Q: What surface does this minibinder cover on its target, a STAS domain-containing protein from Azospirillum?

The target sequence: MRPTPSHSTVSLHPFATAQGGYGLRAVLSGRVDHAALPGLTPLLRRVAEARAVTLCVDLGRVEFLDSCGIGILLALRNAVLDHGGAIAFENHPPRIRRVLERSRIVALTDSPRIIDGGLALPAAA

The starting binder: MPRRFSEEERDRILRPYLEKAEAFVRYILRNPSAEGPRAALELSRGFFEAMDAFLELIDEQDEEDQ

A: Its two helices lie across a mostly helical face. The target's L37, I70, G71, I72, L74 and A75 form a nonpolar stretch, with D66 and S67 alongside and R98, R102 and R104 at one edge. Every structure and binding outcome here comes from computation, not experiment.

Q: The binder's F24, in the first helix, rests against target L37. What would you anticipate from F24M?

A: Essentially no change in predicted binding, so the starting sequence remains the working design. Methionine makes no steady contact, which suggests the ring contributes little. Elsewhere, binder R26 and D59 gain salt bridges to target D82 and R98.

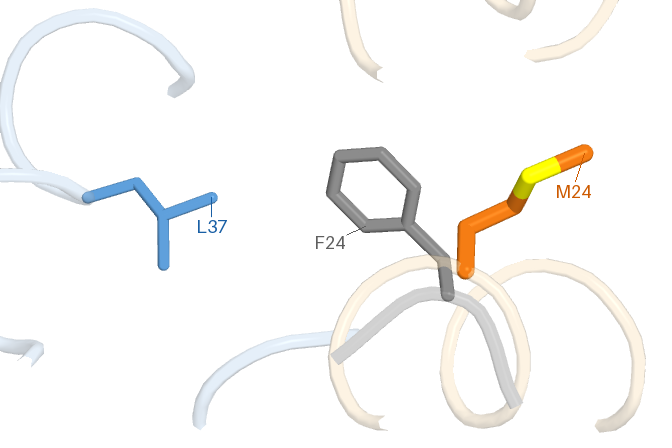
F24M beside target L37, with the old side chain gray, the new one orange and target residues blue. Here and below, any dashes link polar atoms that lie close in one sampled model; the description keeps to bonds found in a majority of the models.

Q: Binder L18 lies against target L74 and S103, while D11 grazes R102 and S103, and P37 grazes T41. Is combining D11E, L18M and P37M expected to enhance or reduce affinity?

A: Neither is expected, and they are set aside. M18 meets target I70, L74 and I105, plausibly filling the same hydrophobic role. E11 only brushes R104, and M37 only brushes T41.

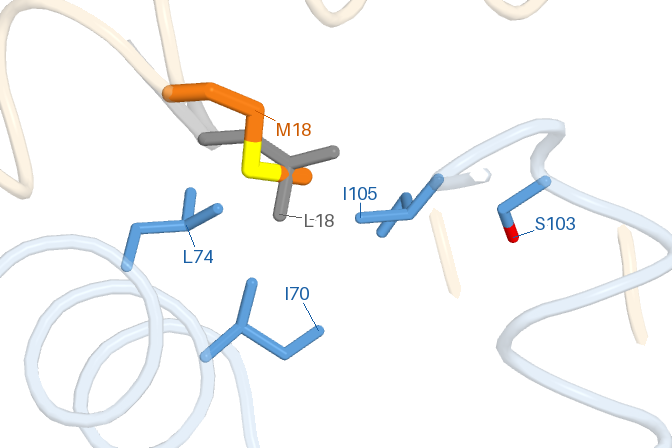
L18M with target I70, L74, S103 and I105.

Q: Binder R10 and R15 sit near like charges, target R102 and R104, and L55 in the second helix touches S67. Should R10E with R15Q and L55G be avoided?

A: Yes, predicted binding drops, and the binder has no reliable placement. Glycine may weaken the helix enough to outweigh any charge relief, but the three effects cannot be separated.

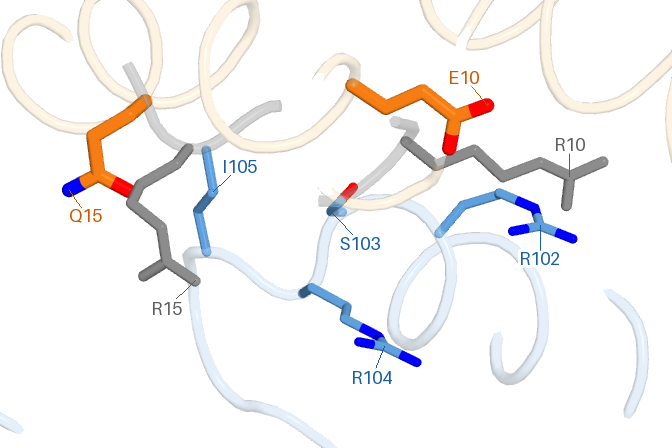
R10E and R15Q with target R102, S103, R104 and I105.

Q: Besides R10 near target R102, the binder has D52 hydrogen-bonding to S67 close to the acidic D66, and D62 pairing with R102. What would R10I, D52N and D62E do together?

A: Improve predicted binding, and this variant becomes the working design. I10 rests on R102, N52 keeps the bond to the S67 backbone, and E62 forms a salt bridge with R98. Removing two like-charge pairings probably helps, though no mutation can be credited alone.

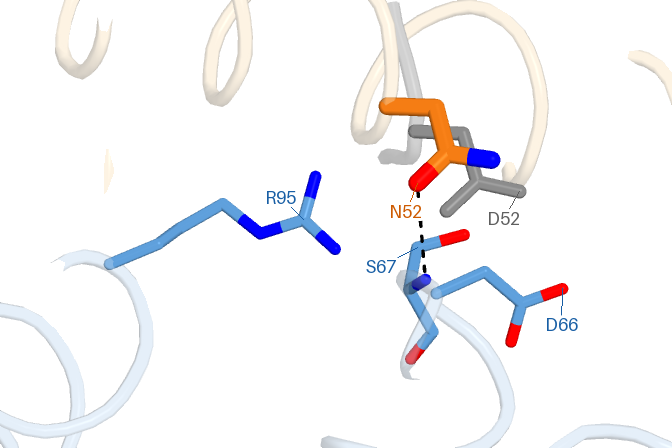
D52N with target D66, S67 and R95.

Q: Binder R38 has no steady partner, and E62 pairs with target R98. Do you expect R38L with E62Q to raise or lower affinity?

A: I expect neither, so the working design stands. L38 also makes no lasting contact, and Q62 hydrogen-bonds to R98, perhaps compensating for the salt bridge.

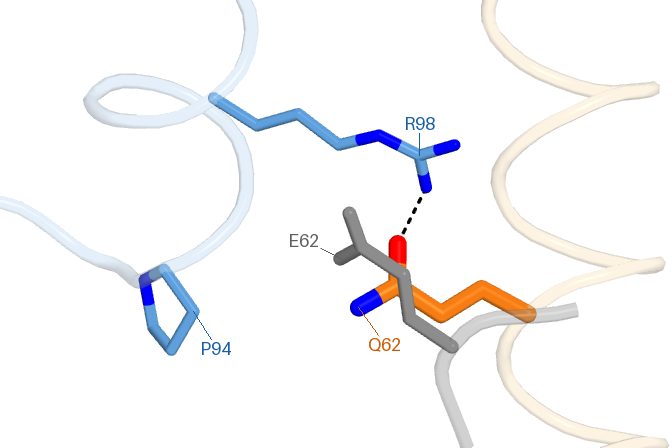
E62Q with target P94 and R98.

Q: Binder L18 nestles against target L74, V99 and S103. Is L18R one to avoid?

A: Yes, modelled binding falls steeply, and no dependable arrangement emerges. Arginine probably forces a charge into a greasy patch already bordered by target arginines.

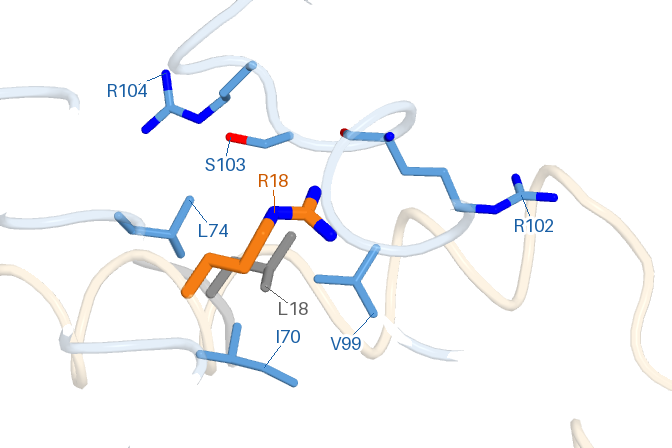
L18R laid onto the earlier design's pose, with target I70, L74, V99, R102, S103 and R104.

Q: Binder P37, early in the second helix, has no consistent contact now. What do you anticipate from P37E?

A: A predicted improvement, and it is kept. E37 leans on target P38. That added contact may help, as may glutamate's general suitability near the start of a helix.

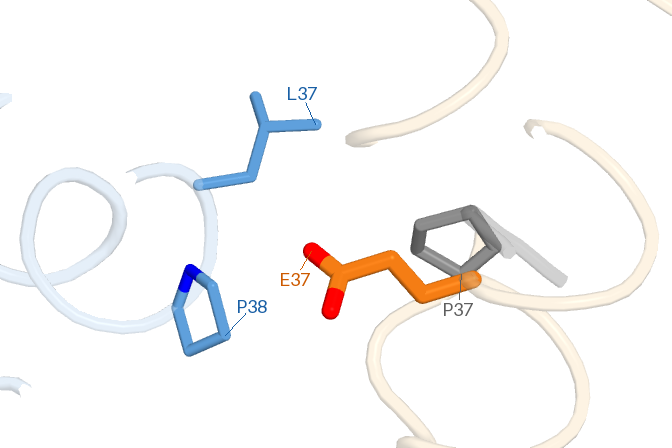
P37E with target L37 and P38.

Q: Binder F5, in a loop, has no steady partner, while D59 forms a salt bridge with target R98. Would F5Y with D59K strengthen or weaken binding?

A: They are expected to strengthen it, and both join the working design. Neither new residue holds a contact, but binder E7 now pairs with R98. That exchange of partners does not clearly explain the gain.

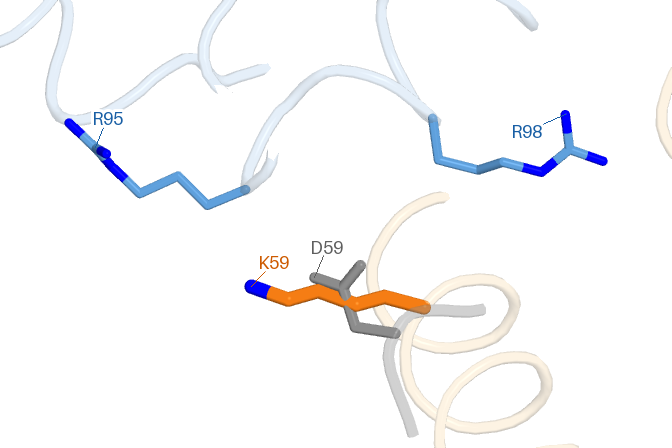
D59K with target R95 and R98.

Q: Binder I10 touches target R102, R15 is near R104, and E62 now bridges R98 and R102. Should I avoid I10F with R15Y and E62Q?

A: Yes, computed binding declines. F10 and Y15 lie against R102 and R104, but Q62 merely skims R102. Losing both salt bridges may matter, although E62Q was tolerated in an earlier variant, so the aromatics could be responsible.

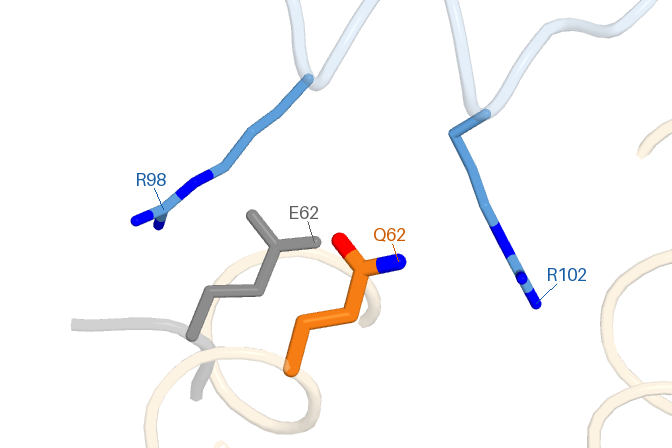
E62Q with target R98 and R102.

Q: Binder L14 contacts target R102. F48 covers S67 and C68, and its backbone hydrogen-bonds to S67. What if I try L14T with F48M?

A: A large predicted decline, with no convincing pose. Both mutations reduce hydrophobic bulk, and threonine suits helices poorly, so either could be the cause.

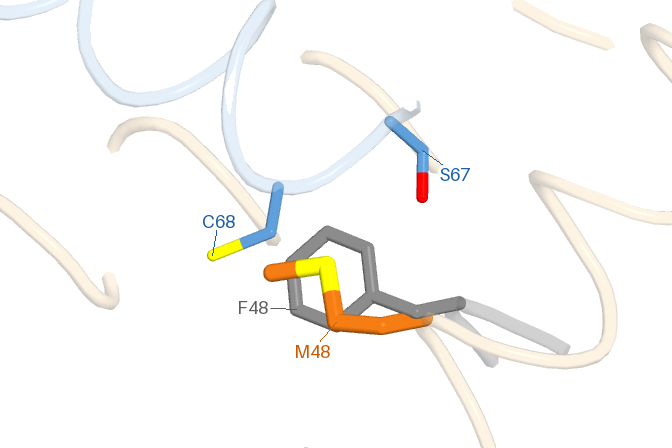
F48M with target S67 and C68.

Q: Binder A21 brushes target S67 and G71, E22 lies along L74 and A75 while hydrogen-bonding to N78, and R26 pairs with D82. Are A21L, E22N and R26K together expected to enhance affinity or reduce it?

A: Expected to reduce it sharply, leaving the binder's position uncertain. Leucine may not fit so close to the target helix, and asparagine may be too short, but neither effect is isolated.

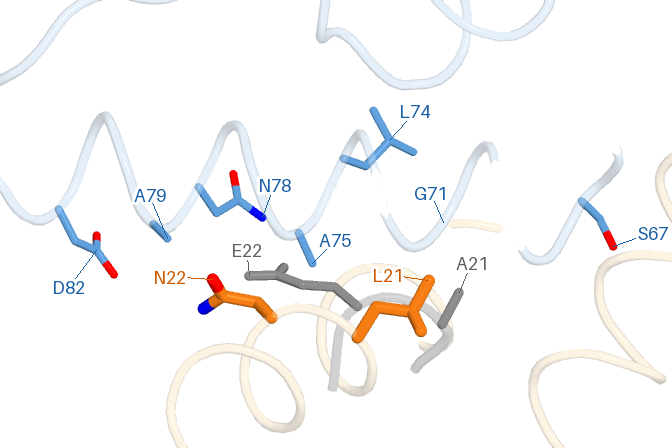
E22N and A21L with target S67, G71, L74, A75, N78, A79 and D82.

Q: Binder E7 pairs with target R98 and R102, A21 is close to S67 and G71, and F48 covers S67 and C68. Should E7P with A21P and F48Y be avoided?

A: Yes, predicted binding drops heavily, again without a trustworthy pose. Proline in the middle of the first helix probably distorts it, while the lost charge and added hydroxyl could also contribute.

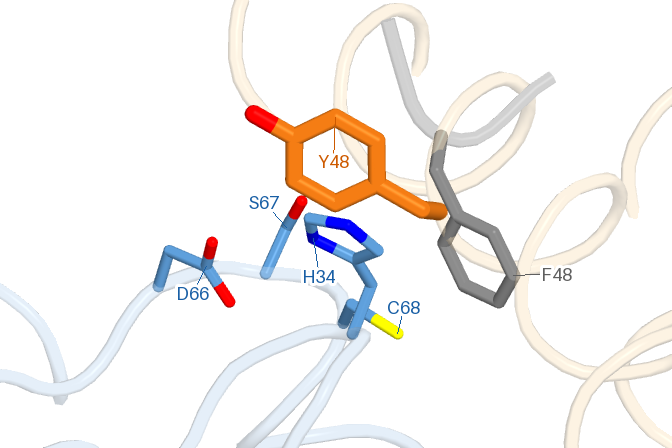
F48Y with target H34, D66, S67 and C68.

Q: Binder L18 sits on target L74 and S103, and I28 just reaches L37. What would you anticipate from L18P with I28V?

A: A steep decline in modelled binding. V28 does settle against L37, but P18 hardly meets L74. Binder E7 trades R98 for R104, and M51 loses I70, despite new polar contacts from D11 and Y17. Proline likely disturbs both the helix and its hydrophobic fit.

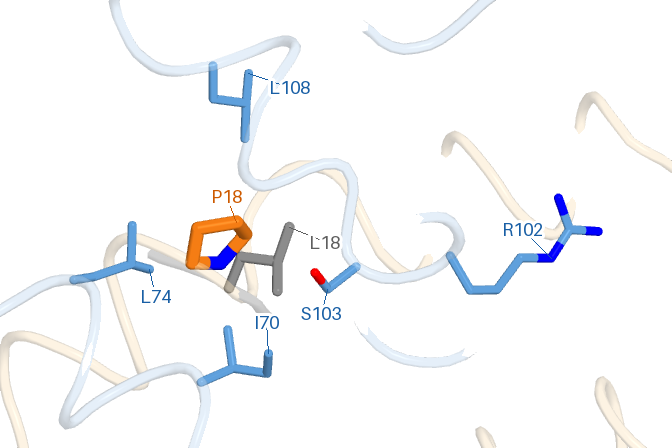
L18P with target I70, L74, R102, S103 and L108.

Q: Binder E7 bridges target R98 and R102, and E22 touches L74, A75 and N78. Which way is affinity expected to move with E7R and E22D?

A: Far downward, by prediction. R7 finds no steady partner, plausibly repelled by the arginines, and D22 keeps L74 and the N78 bond but loses A75. Binder I10 and L14 also come off R102, and new contacts nearby apparently do not compensate.

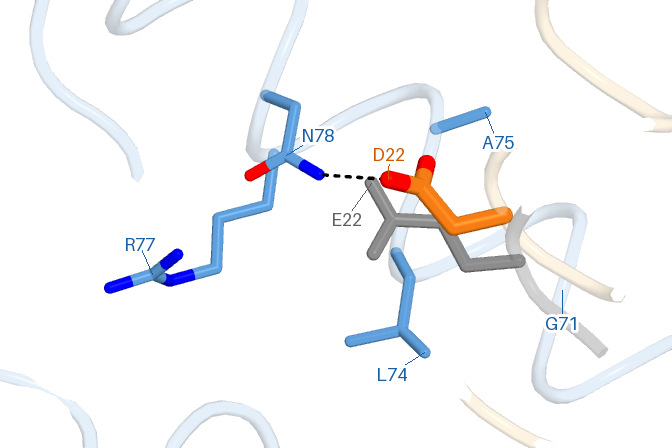
E22D with target G71, L74, A75, R77 and N78.

Q: In the binder's second helix, L55 touches target S67 and I58 touches R102. Is L55W with I58E best avoided?

A: Yes, computed binding is much weaker, and the complex has no well-defined arrangement. Tryptophan may be too bulky, and glutamate gives up a hydrophobic side chain that could also support the binder's fold.

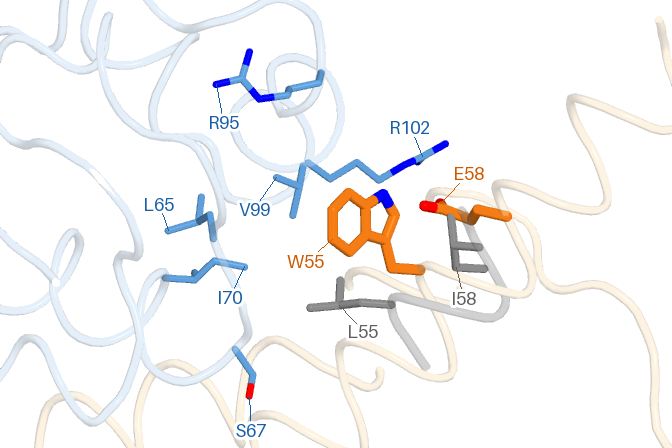
L55W and I58E laid onto the earlier design's pose, with target L65, S67, I70, R95, V99 and R102.

Q: Binder E22 lies against target L74, A75 and N78. What do you anticipate from E22D alone?

A: A large predicted decline. D22 still hydrogen-bonds to N78 but no longer rests on L74 or A75. With charge unchanged, glutamate's extra carbon appears important, for packing and perhaps helix stability. This mutation could also account for the drop seen alongside E7R.

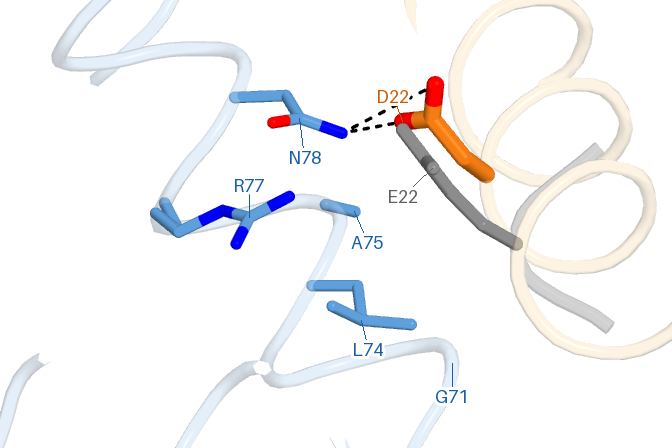
E22D with target G71, L74, A75, R77 and N78.

Q: Binder L55 rests on target S67. Is L55F expected to be enhancing or reducing?

A: Expected to be reducing. The ring contacts target I70 and R102 instead of S67, so reaching more residues does not guarantee a better fit. Leucine's size and shape seem to suit this spot, consistent with the variants carrying glycine or tryptophan.

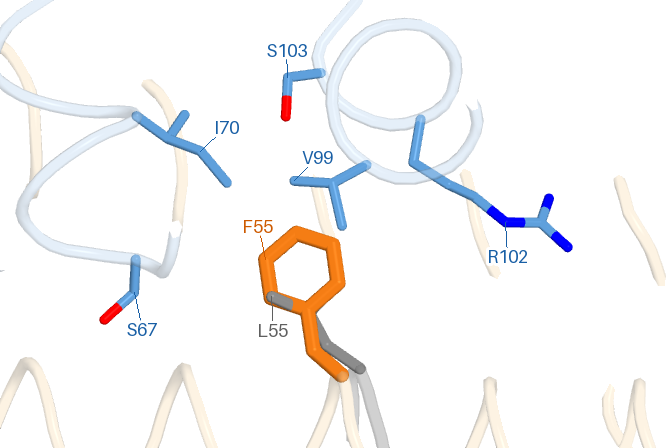
L55F with target S67, I70, V99, R102 and S103.

Q: Binder L29, at the end of the first helix, touches target L37 and L44. Should L29V be avoided?

A: No, it boosts predicted binding and enters the working design. V29 meets target T41, L44 and R45, and hydrogen-bonds to R45 through the backbone. Binder N31 also gains a backbone bond with R45, E37 bonds to T41, and V25 reaches L37. The shorter side chain probably lets this end sit closer.

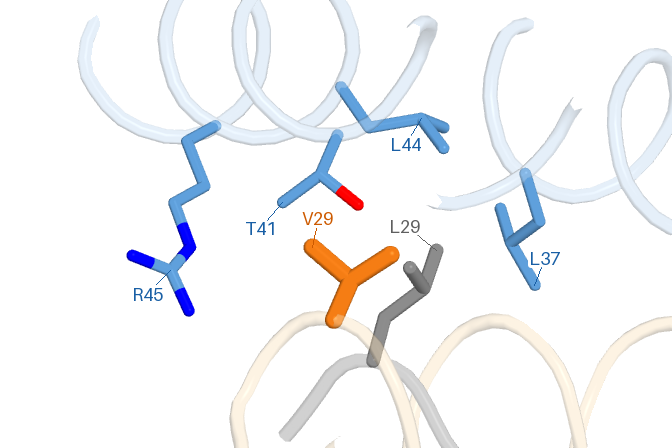
L29V with target L37, T41, L44 and R45.

Q: Which design comes out best overall?

A: The one carrying F5Y, R10I, L29V, P37E, D52N, D59K and D62E. It is predicted to bind far better than the start, with a confidently modelled interface.

Its sequence: MPRRYSEEEIDRILRPYLEKAEAFVRYIVRNPSAEGERAALELSRGFFEAMNAFLELIKEQEEEDQ

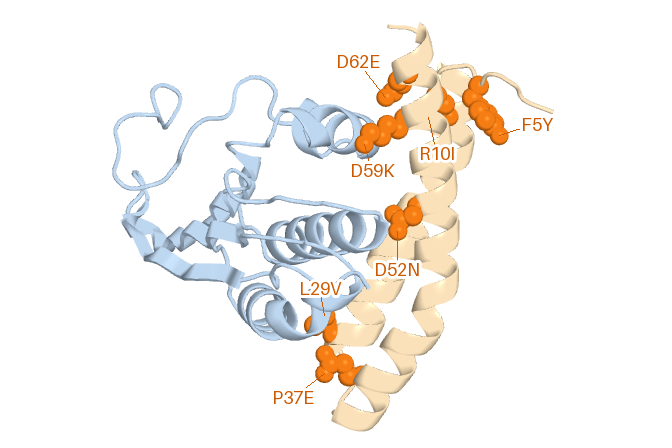
The final complex, with the target pale blue, the binder pale orange and side chains that differ from the start as orange spheres.

Q: What does this target want from a binder?

A: The predictions favor a close-fitting nonpolar center. On the binder's first helix, that means leucine or perhaps methionine at 18 against target L74, V25 over G71, I72 and A75, and a compact valine at 29. Position 22 wants glutamate's length to cover L74 and A75 while bonding to N78.

On the second helix, binder L41 lies on target H34, L37 and P38, while F48, M51 and L55 gather around S67. Glutamate is favored over proline at 37. With less certainty, since their mutations came in groups, the predictions favor neutral N52 beside target D66, acidic E7 and E62 facing R98 and R102, and aliphatic residues at 10, 14 and 58 against R102.

They argue against arginine at binder position 18, aspartate at 22 and aromatics at 55, and more tentatively against prolines within the first helix, bulk at 21, replacing F48, or positive charge at 7.